# Designing a minibinder against a dinitrogenase cofactor biosynthesis domain

The target is a dinitrogenase iron-molybdenum cofactor biosynthesis domain-containing protein from Eubacteriales, possibly just one domain of it. The binder has 90 residues.

Target sequence: MSNSVSQAQPTLVIDCCSNRIRIHRRTLHLLGDPEYVQILINPTTRCIALRSSTDKRAERIHWNAIGEKQCCEFYSKYLIRQIRKVLFDVDTKQAYRIMGQFVAREELVYFCADKAVSISNYKEELE

Starting binder: MEPSERSGFLLFDLDGLLFWVFYISSPSGKSLRVFISYRDKSGIRVLNVPPFEIDENGRIRRRDKDEVIDEELRKKIIKVLRVVREFFFD

The predicted pose of the binder on its target:
Amino acid sequence: MSNSVSQAQPTLVIDCCSNRIRIHRRTLHLLGDPEYVQILINPTTRCIALRSSTDKRAERIHWNAIGEKQCCEFYSKYLIRQIRKVLFDVDTKQAYRIMGQFVAREELVYFCADKAVSISNYKEELE
Amino acid sequence: MEPSERSGFLLFDLDGLLFWVFYISSPSGKSLRVFISYRDKSGIRVLNVPPFEIDENGRIRRRDKDEVIDEELRKKIIKVLRVVREFFFD
Repeated sequence: MSNSVSQAQPTLVIDCCSNRIRIHRRTLHLLGDPEYVQILINPTTRCIALRSSTDKRAERIHWNAIGEKQCCEFYSKYLIRQIRKVLFDVDTKQAYRIMGQFVAREELVYFCADKAVSISNYKEELE
Repeated sequence: MEPSERSGFLLFDLDGLLFWVFYISSPSGKSLRVFISYRDKSGIRVLNVPPFEIDENGRIRRRDKDEVIDEELRKKIIKVLRVVREFFFD
């Protein structure tokens, strides 16, 4: 195993303006290249967890579409609304990047609100 | 009108057990059907709990009254259902 990017943290992007969730390919590889992914909200710890699944009620991964983008994308106004209630301000229109952590014992990748960074304001610097 | 747009998953960690919750919100948003799964203490098996309904008035009803649930597990499931109720209706 040479020069693997397995040491890079998994990444999740939550775009509240576009109602879009983006999961980077490396996150999916940590989950074992699943056919479906469950996106679970933990309202107590204010985290999102990703779990490999064979459940068709979960989000299907379109692997053939990832090759060029290095990510898969899901659009859901309903899911973004629930995420905003737990992790962010319900009125936010911003996009956030969250660096996650894989927990092998639980077979989950966690993305917690205290790790979220707004990427809509990454260029906003005072002169 | 799209069932997938009115459903989702929740996760809870209670006393060393992970509970996975799948929920389906009615089109009006006034009720939920709630399906709970958990991994047992050994970490090997995933077990399913009979489904519940929660309405906007906070009433929690079990859809299959004939299925027996261990009392300690039932207490934990009630705690999970109360958090789900609060998340959606409070």

The site centres on the target strand running from Gln38 to Asn42, which pairs with the binder's first strand. Around it lie Pro43, Arg51, Arg57, a helix bearing Tyr78, Gln82, Lys85 and Val86, and the stretch from Arg105 to Tyr110.

All structures and binding changes here are computed, not measured. Each trial alters the working design, meaning the best so far, and is compared with it.

## Trial 1

The binder gets serine in place of Asp13, which sits near the target's likewise negative Glu106, and alanine in place of Tyr23, which rests against the target's Tyr78. Is predicted binding gained or reduced?

Result: Reduced. Neither new residue holds a steady contact. Elsewhere, binder Phe12 leaves target Pro43, binder Phe87 trades target Lys85 for Ile41, and binder Ser7 gains a backbone hydrogen bond to target Gln82. Losing the aromatic contact may outweigh any relief of repulsion, but the two effects are not separated.

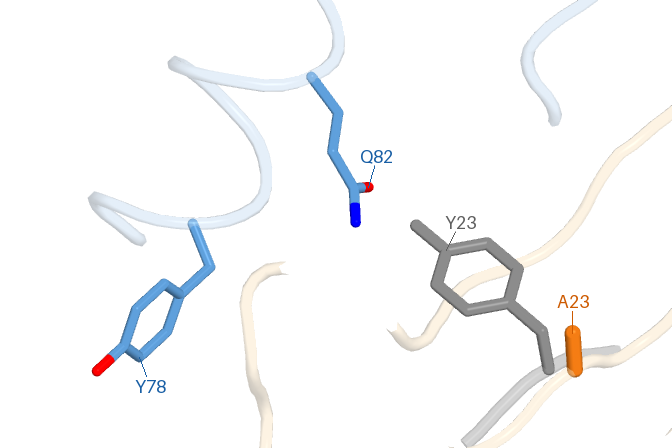
Alanine in place of Tyr23 with target Tyr78 and Gln82; close-ups show the old side chain gray, the new one orange and target residues blue. Dashes in these pictures mark polar contacts in a single prediction; a bond that most other predictions lack is treated as absent in the text.

## Trial 2

Leu11, on the binder's first strand, nestles against the target's Leu40 and Tyr110, and its backbone hydrogen-bonds to Ile41 and Asn42. With serine in its place, would predicted binding be weaker or stronger?

Result: Much weaker, most likely. No reliable bound structure emerges. Serine could make the same backbone bonds, so the strand pairing probably needs a hydrophobic side chain to support it.

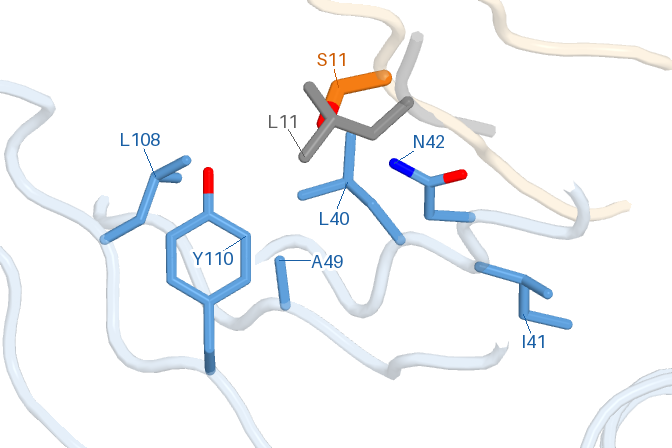
Serine in place of Leu11, overlaid on the earlier pose, with target Leu40, Ile41, Asn42 and Tyr110.

## Trial 3

Phe87, on the binder's helix, lies against the target's Pro43, Gln82, Lys85 and Val86, with a backbone hydrogen bond to Lys85. What verdict describes the predicted effect on binding of methionine in its place?

Result: Decline. The fall is large, and the binder cannot be placed with confidence. Methionine is hydrophobic but flexible, which suggests this pocket needs the shape of a flat ring.

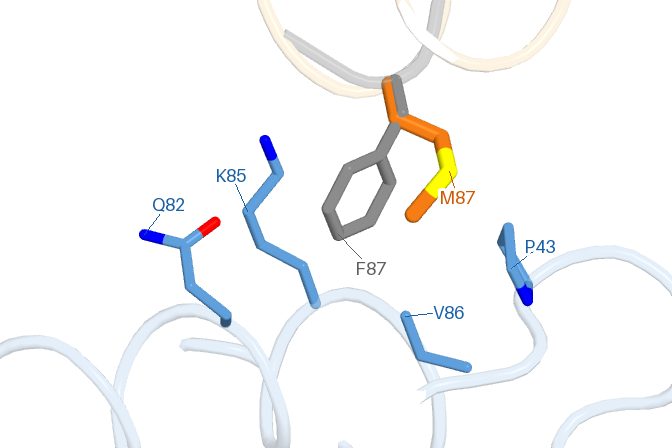
Methionine in place of Phe87, overlaid on the earlier pose, with target Pro43, Gln82, Lys85 and Val86.

## Trial 4

Now the binder has glutamine in place of Phe87, the ring lying between the target's Pro43 and its helix. For predicted binding, is this an improvement or a regression?

Result: A severe regression, again without a dependable pose. A polar amide is probably a poor cover for the nonpolar surfaces of the target's Pro43 and Val86.

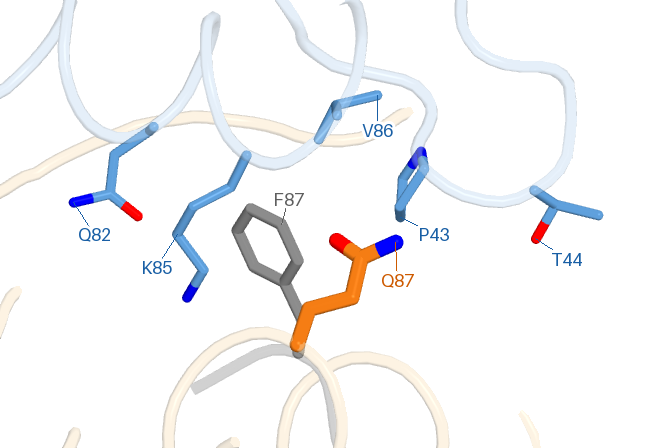
Glutamine in place of Phe87, overlaid on the earlier pose, with target Pro43, Gln82, Lys85 and Val86.

## Trial 5

Glutamate goes in place of both Arg6, which grazes the target's Tyr78, and Asp13, near the target's Glu106. Might these first-strand replacements make a weaker binder in the prediction?

Result: Not weaker, just about equivalent. Glu6 settles against Tyr78, while Glu13 keeps a negative charge beside Glu106. Either both effects are small or they cancel. Neither replacement is kept.

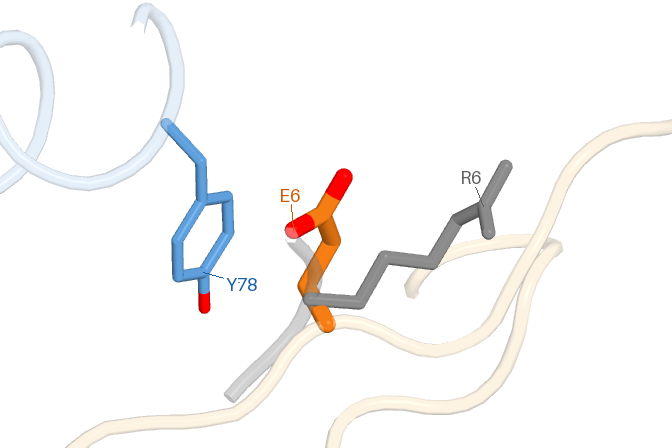
Glutamate in place of Arg6, with target Tyr78.

## Trial 6

Arg39, on the binder's third strand, has no consistent target contact at this stage. Is tyrosine in its place a predicted improvement for binding?

Result: No, it is a long step backward. Tyr39 only brushes the target's Arg51 and Glu106, which does not explain so large a drop. A positive charge may matter near the target's acidic Glu106 and Glu107.

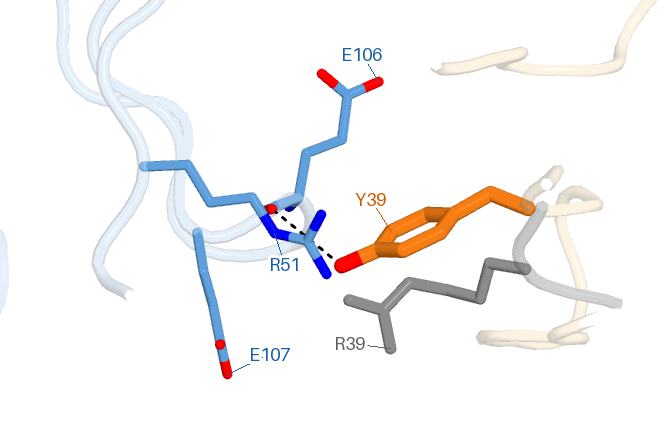
Tyrosine in place of Arg39, with target Arg51, Glu106 and Glu107.

## Trial 7

The binder's second strand gets phenylalanine in place of Trp20, which touches the target's Leu40 and Arg51, and tyrosine in place of Phe22, which lies against the target's Arg57. Is binding expected to be gained or reduced?

Result: Gained, and both replacements enter the working design. Phe20 keeps Arg51 but releases Leu40, Tyr22 stays on Arg57, and binder Leu11 now reaches target Leu108. Aromatic faces suit arginine's flat, charged group, and the smaller ring at 20 may let the sheet sit closer. Neither replacement can be credited alone.

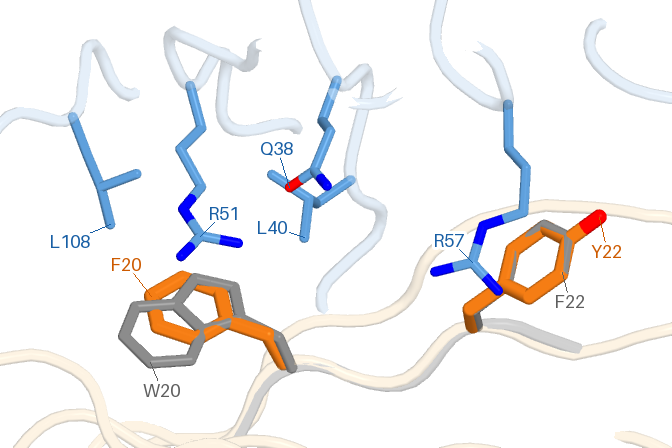
Phenylalanine in place of Trp20 and tyrosine in place of Phe22, with target Leu40, Arg51, Arg57 and Leu108.

## Trial 8

Binder Phe87 now contacts the target's Pro43, Lys85 and Val86. Would tyrosine in its place make predicted binding weaker or stronger?

Result: Probably neither; the two are roughly equal. Tyr87 preserves those contacts and hydrogen-bonds to target Gln82, while binder Tyr23 gains a hydrogen bond to target Tyr78. The ring seems to be what counts, as the extra bonds bring no evident benefit. Phe87 stays.

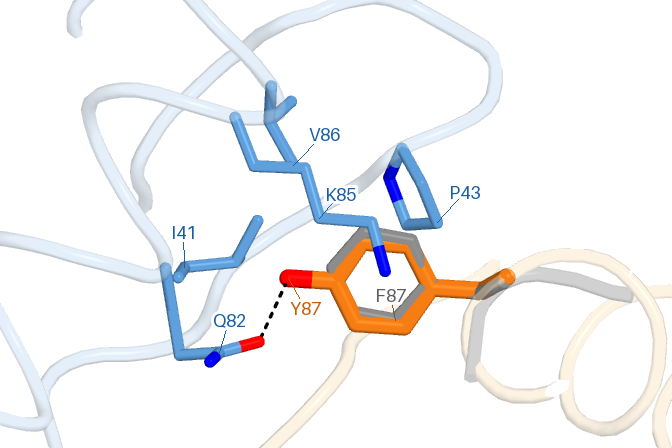
Tyrosine in place of Phe87, with target Pro43, Gln82, Lys85 and Val86.

## Trial 9

Glu5, in a binder loop, just skims the target's Tyr78. What is the predicted effect on binding of methionine in its place?

Result: None. Met5 finds no lasting contact, so this position probably lies too far out to matter much.

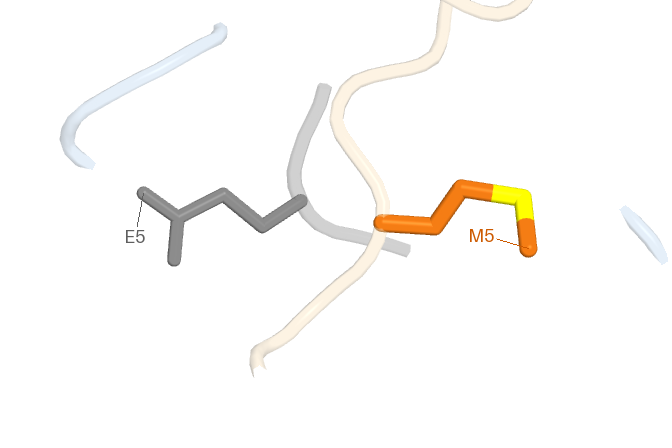
Methionine in place of Glu5, with the old binder overlaid on the new pose and no target residue near enough to draw.

## Trial 10

In the working design, Arg6 leans on the target's Tyr78 and sits near its positive Arg81. Is glutamate in place of Arg6, by itself, a predicted improvement or regression for binding?

Result: An improvement, and Glu6 is carried forward. It retains the Tyr78 contact, while binder Phe87 exchanges target Val86 for Gln82. Removing the repulsion with Arg81 is the likely reason. In trial 5 that repulsion was not apparent and Asp13 changed too, which may explain the different outcome.

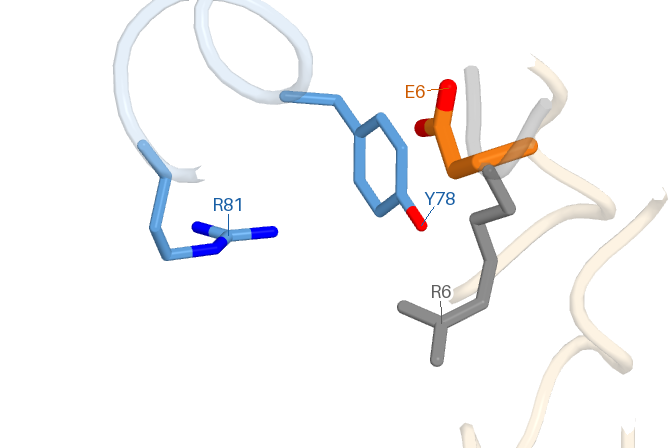
Glutamate in place of Arg6, with target Tyr78 and Arg81.

## Trial 11

The binder's Phe20 rests against the target's Arg51. Would glutamine in its place give a weaker binder in the prediction?

Result: Yes, a weaker one. Gln20 hydrogen-bonds to Arg51 and touches target Leu40, but binder Phe9 loses target Ala58 and binder Leu11 loses target Leu108. A hydrogen bond apparently cannot make up for a nonpolar side chain here.

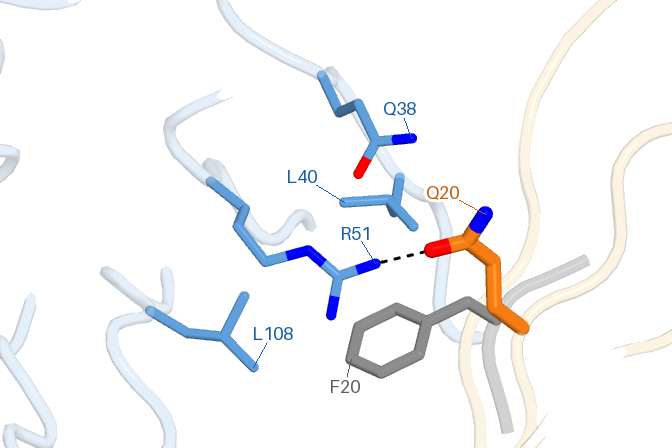
Glutamine in place of Phe20, with target Leu40, Arg51 and Leu108.

## Trial 12

The binder takes methionine in place of Tyr22, which meets the target's Arg57, and lysine in place of Phe87, which meets Pro43, Gln82 and Lys85. Is this a predicted improvement for binding?

Result: No, it is a major setback, with no trustworthy pose. Lys87 removes the ring and would bring a positive charge near the target's Lys85. Trials 3 and 4 make it the likelier cause, though Met22 may contribute.

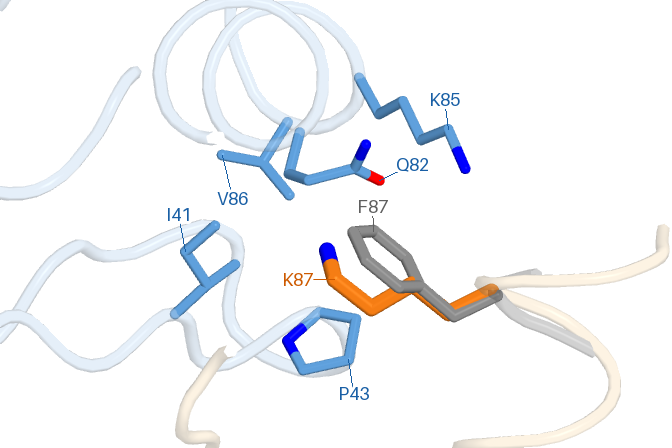
Lysine in place of Phe87, overlaid on the earlier pose, with target Pro43, Gln82, Lys85 and Val86.

## Trial 13

Binder Arg39 now forms a salt bridge with the target's Glu107 and a hydrogen bond to the backbone of Glu106. Is predicted binding gained or reduced with lysine in its place?

Result: Neither; it is essentially unchanged. Lys39 only lightly touches the target's Arg105, Glu106 and Glu107. Set beside trial 6, this suggests that the charge matters more than the exact bonds. Arg39 stays.

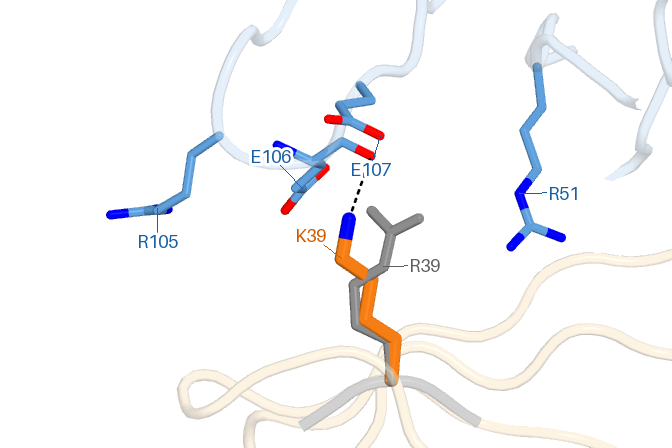
Lysine in place of Arg39, with target Arg105, Glu106 and Glu107.

## Trial 14

The binder's Tyr22 lies along the target's Arg57. Would histidine in its place be expected to bind more weakly or more strongly?

Result: Probably neither. His22 keeps the contact, so a smaller flat ring seems sufficient. Tyr22 remains in the working design.

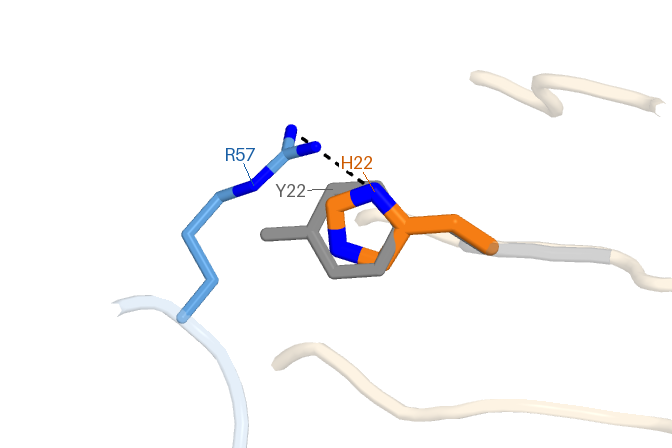
Histidine in place of Tyr22, with target Arg57.

## Trial 15

Val83, on the binder's helix, makes glancing contact with the target's Pro43 and Thr44. Which word sums up the predicted effect on binding of serine in its place?

Result: None. Ser83 drops those light contacts, which apparently contribute little.

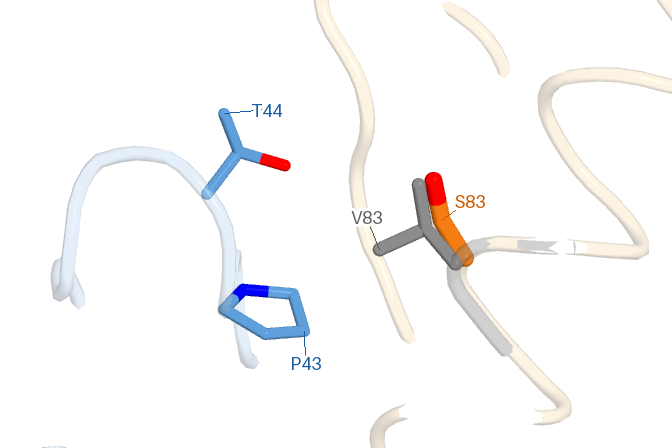
Serine in place of Val83, with target Pro43 and Thr44.

## Trial 16

The binder gets alanine in place of Ser4, a loop residue with no regular target contact, and lysine in place of Arg39, which bonds to the target's Glu106 and Glu107. Is predicted binding improved or set back?

Result: Neither; it is on par, and the pair is not kept. Ala4 stays clear of the target, and this time Lys39 reproduces both of arginine's bonds. Lysine fares alike with or without them, again pointing to charge.

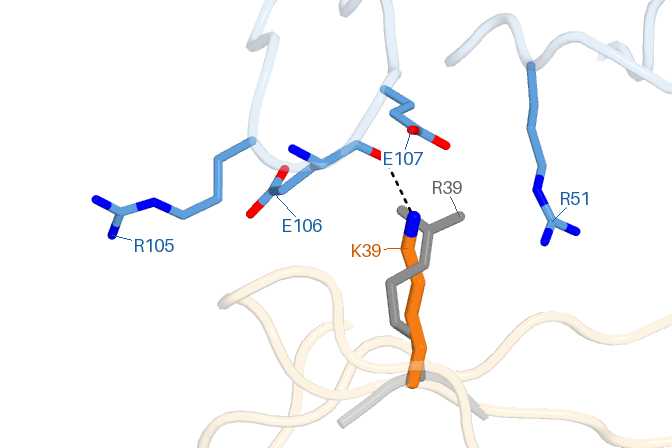
Lysine in place of Arg39, with target Arg105, Glu106 and Glu107.

## Trial 17

Aspartate goes in place of Tyr22, beside the target's Arg57, and tyrosine in place of Phe87, against the target's Pro43, Gln82 and Lys85. Might these replacements weaken predicted binding?

Result: Yes, greatly. Asp22 forms a salt bridge with Arg57 but also approaches the target's negative Asp55. The binder shifts, and its Leu11 loses target Leu108. Tyr87 touches Pro43 and Val86 and hydrogen-bonds to Gln82, but lets go of Lys85. Since Tyr87 was tolerated in trial 8, Asp22 is the likelier cause.

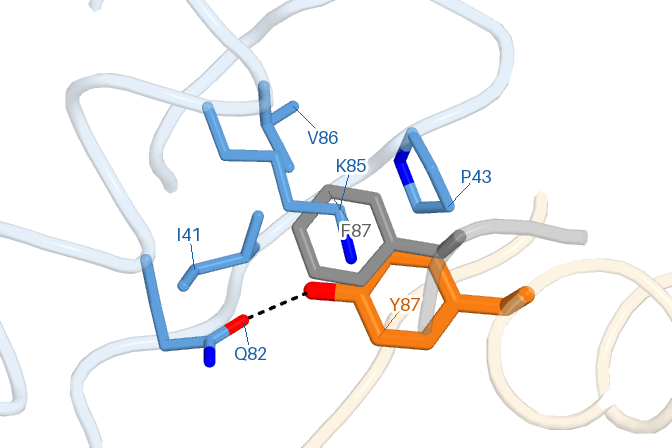
Tyrosine in place of Phe87, with target Pro43, Gln82, Lys85 and Val86.

## Trial 18

The binder has isoleucine in place of Phe20, which presses on the target's Arg51, and glutamine in place of Ile44, a fourth-strand residue grazing the same arginine. Is this a predicted improvement for binding?

Result: No, it is on par and is not kept. Ile20 contacts target Leu40 and Arg51, while Gln44 holds no contact. Binder Leu18 leaves target Glu106, and binder Arg45 nears the like-charged Arg51. Position 20 seems to accept a nonpolar side chain without a ring, at least in this pairing.

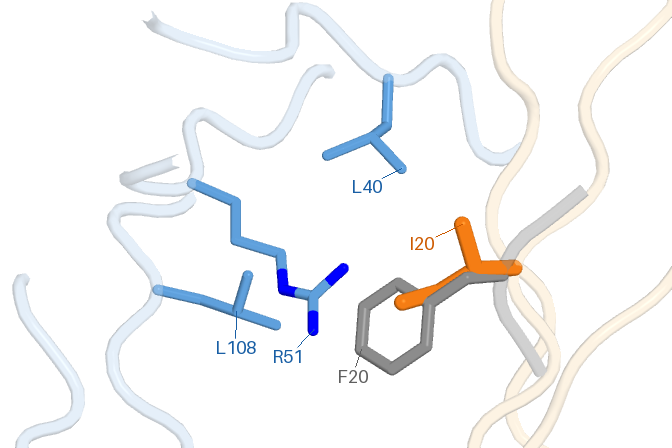
Isoleucine in place of Phe20, with target Leu40, Arg51 and Leu108.

## Trial 19

The binder takes tryptophan in place of Phe12 and lysine in place of Phe87. Both old rings touch the target's Pro43, and Phe87 also meets Gln82 and Lys85. Is predicted binding gained or reduced?

Result: Sharply reduced, with no credible bound arrangement. Lys87 is the shared feature with trial 12, so the loss says little about Trp12 alone.

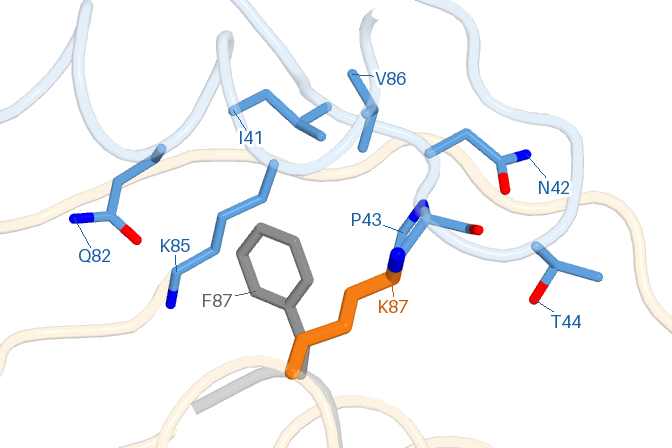
Lysine in place of Phe87, overlaid on the earlier pose, with target Pro43, Gln82, Lys85 and Val86.

## What this target wants

The best design overall comes from trial 10 and carries Glu6, Phe20 and Tyr22. It is predicted to bind far better than the start, with a confidently modelled interface.

Final binder: MEPSEESGFLLFDLDGLLFFVYYISSPSGKSLRVFISYRDKSGIRVLNVPPFEIDENGRIRRRDKDEVIDEELRKKIIKVLRVVREFFFD

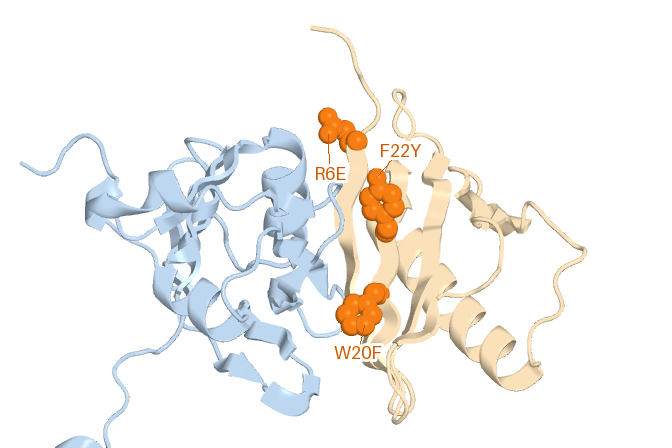
The final complex, with the target pale blue, the binder pale orange and side chains that differ from the start as orange spheres.

The predictions favor a first strand whose Phe9 and Leu11 pair through their backbones with the target's Ile41, with Leu11 supplying hydrophobic bulk against Leu40, Leu108 and Tyr110. They also favor phenylalanine or tyrosine at binder position 87, between the target's Pro43 and its helix.

Around these anchors, the binder does best with a medium-sized nonpolar residue at 20 facing target Arg51, a ring at 22 against Arg57, a positive charge at 39 near Glu107, and glutamate rather than arginine at 6 near Tyr78 and Arg81. Tyr23 is probably worth keeping, while positions 4, 5 and 83 tolerate the replacements tried.

The predictions argue against serine at 11, side chains without a ring at 87, tyrosine at 39, glutamine at 20 and probably aspartate at 22. Here, a new hydrogen bond or salt bridge does not appear to repay lost packing.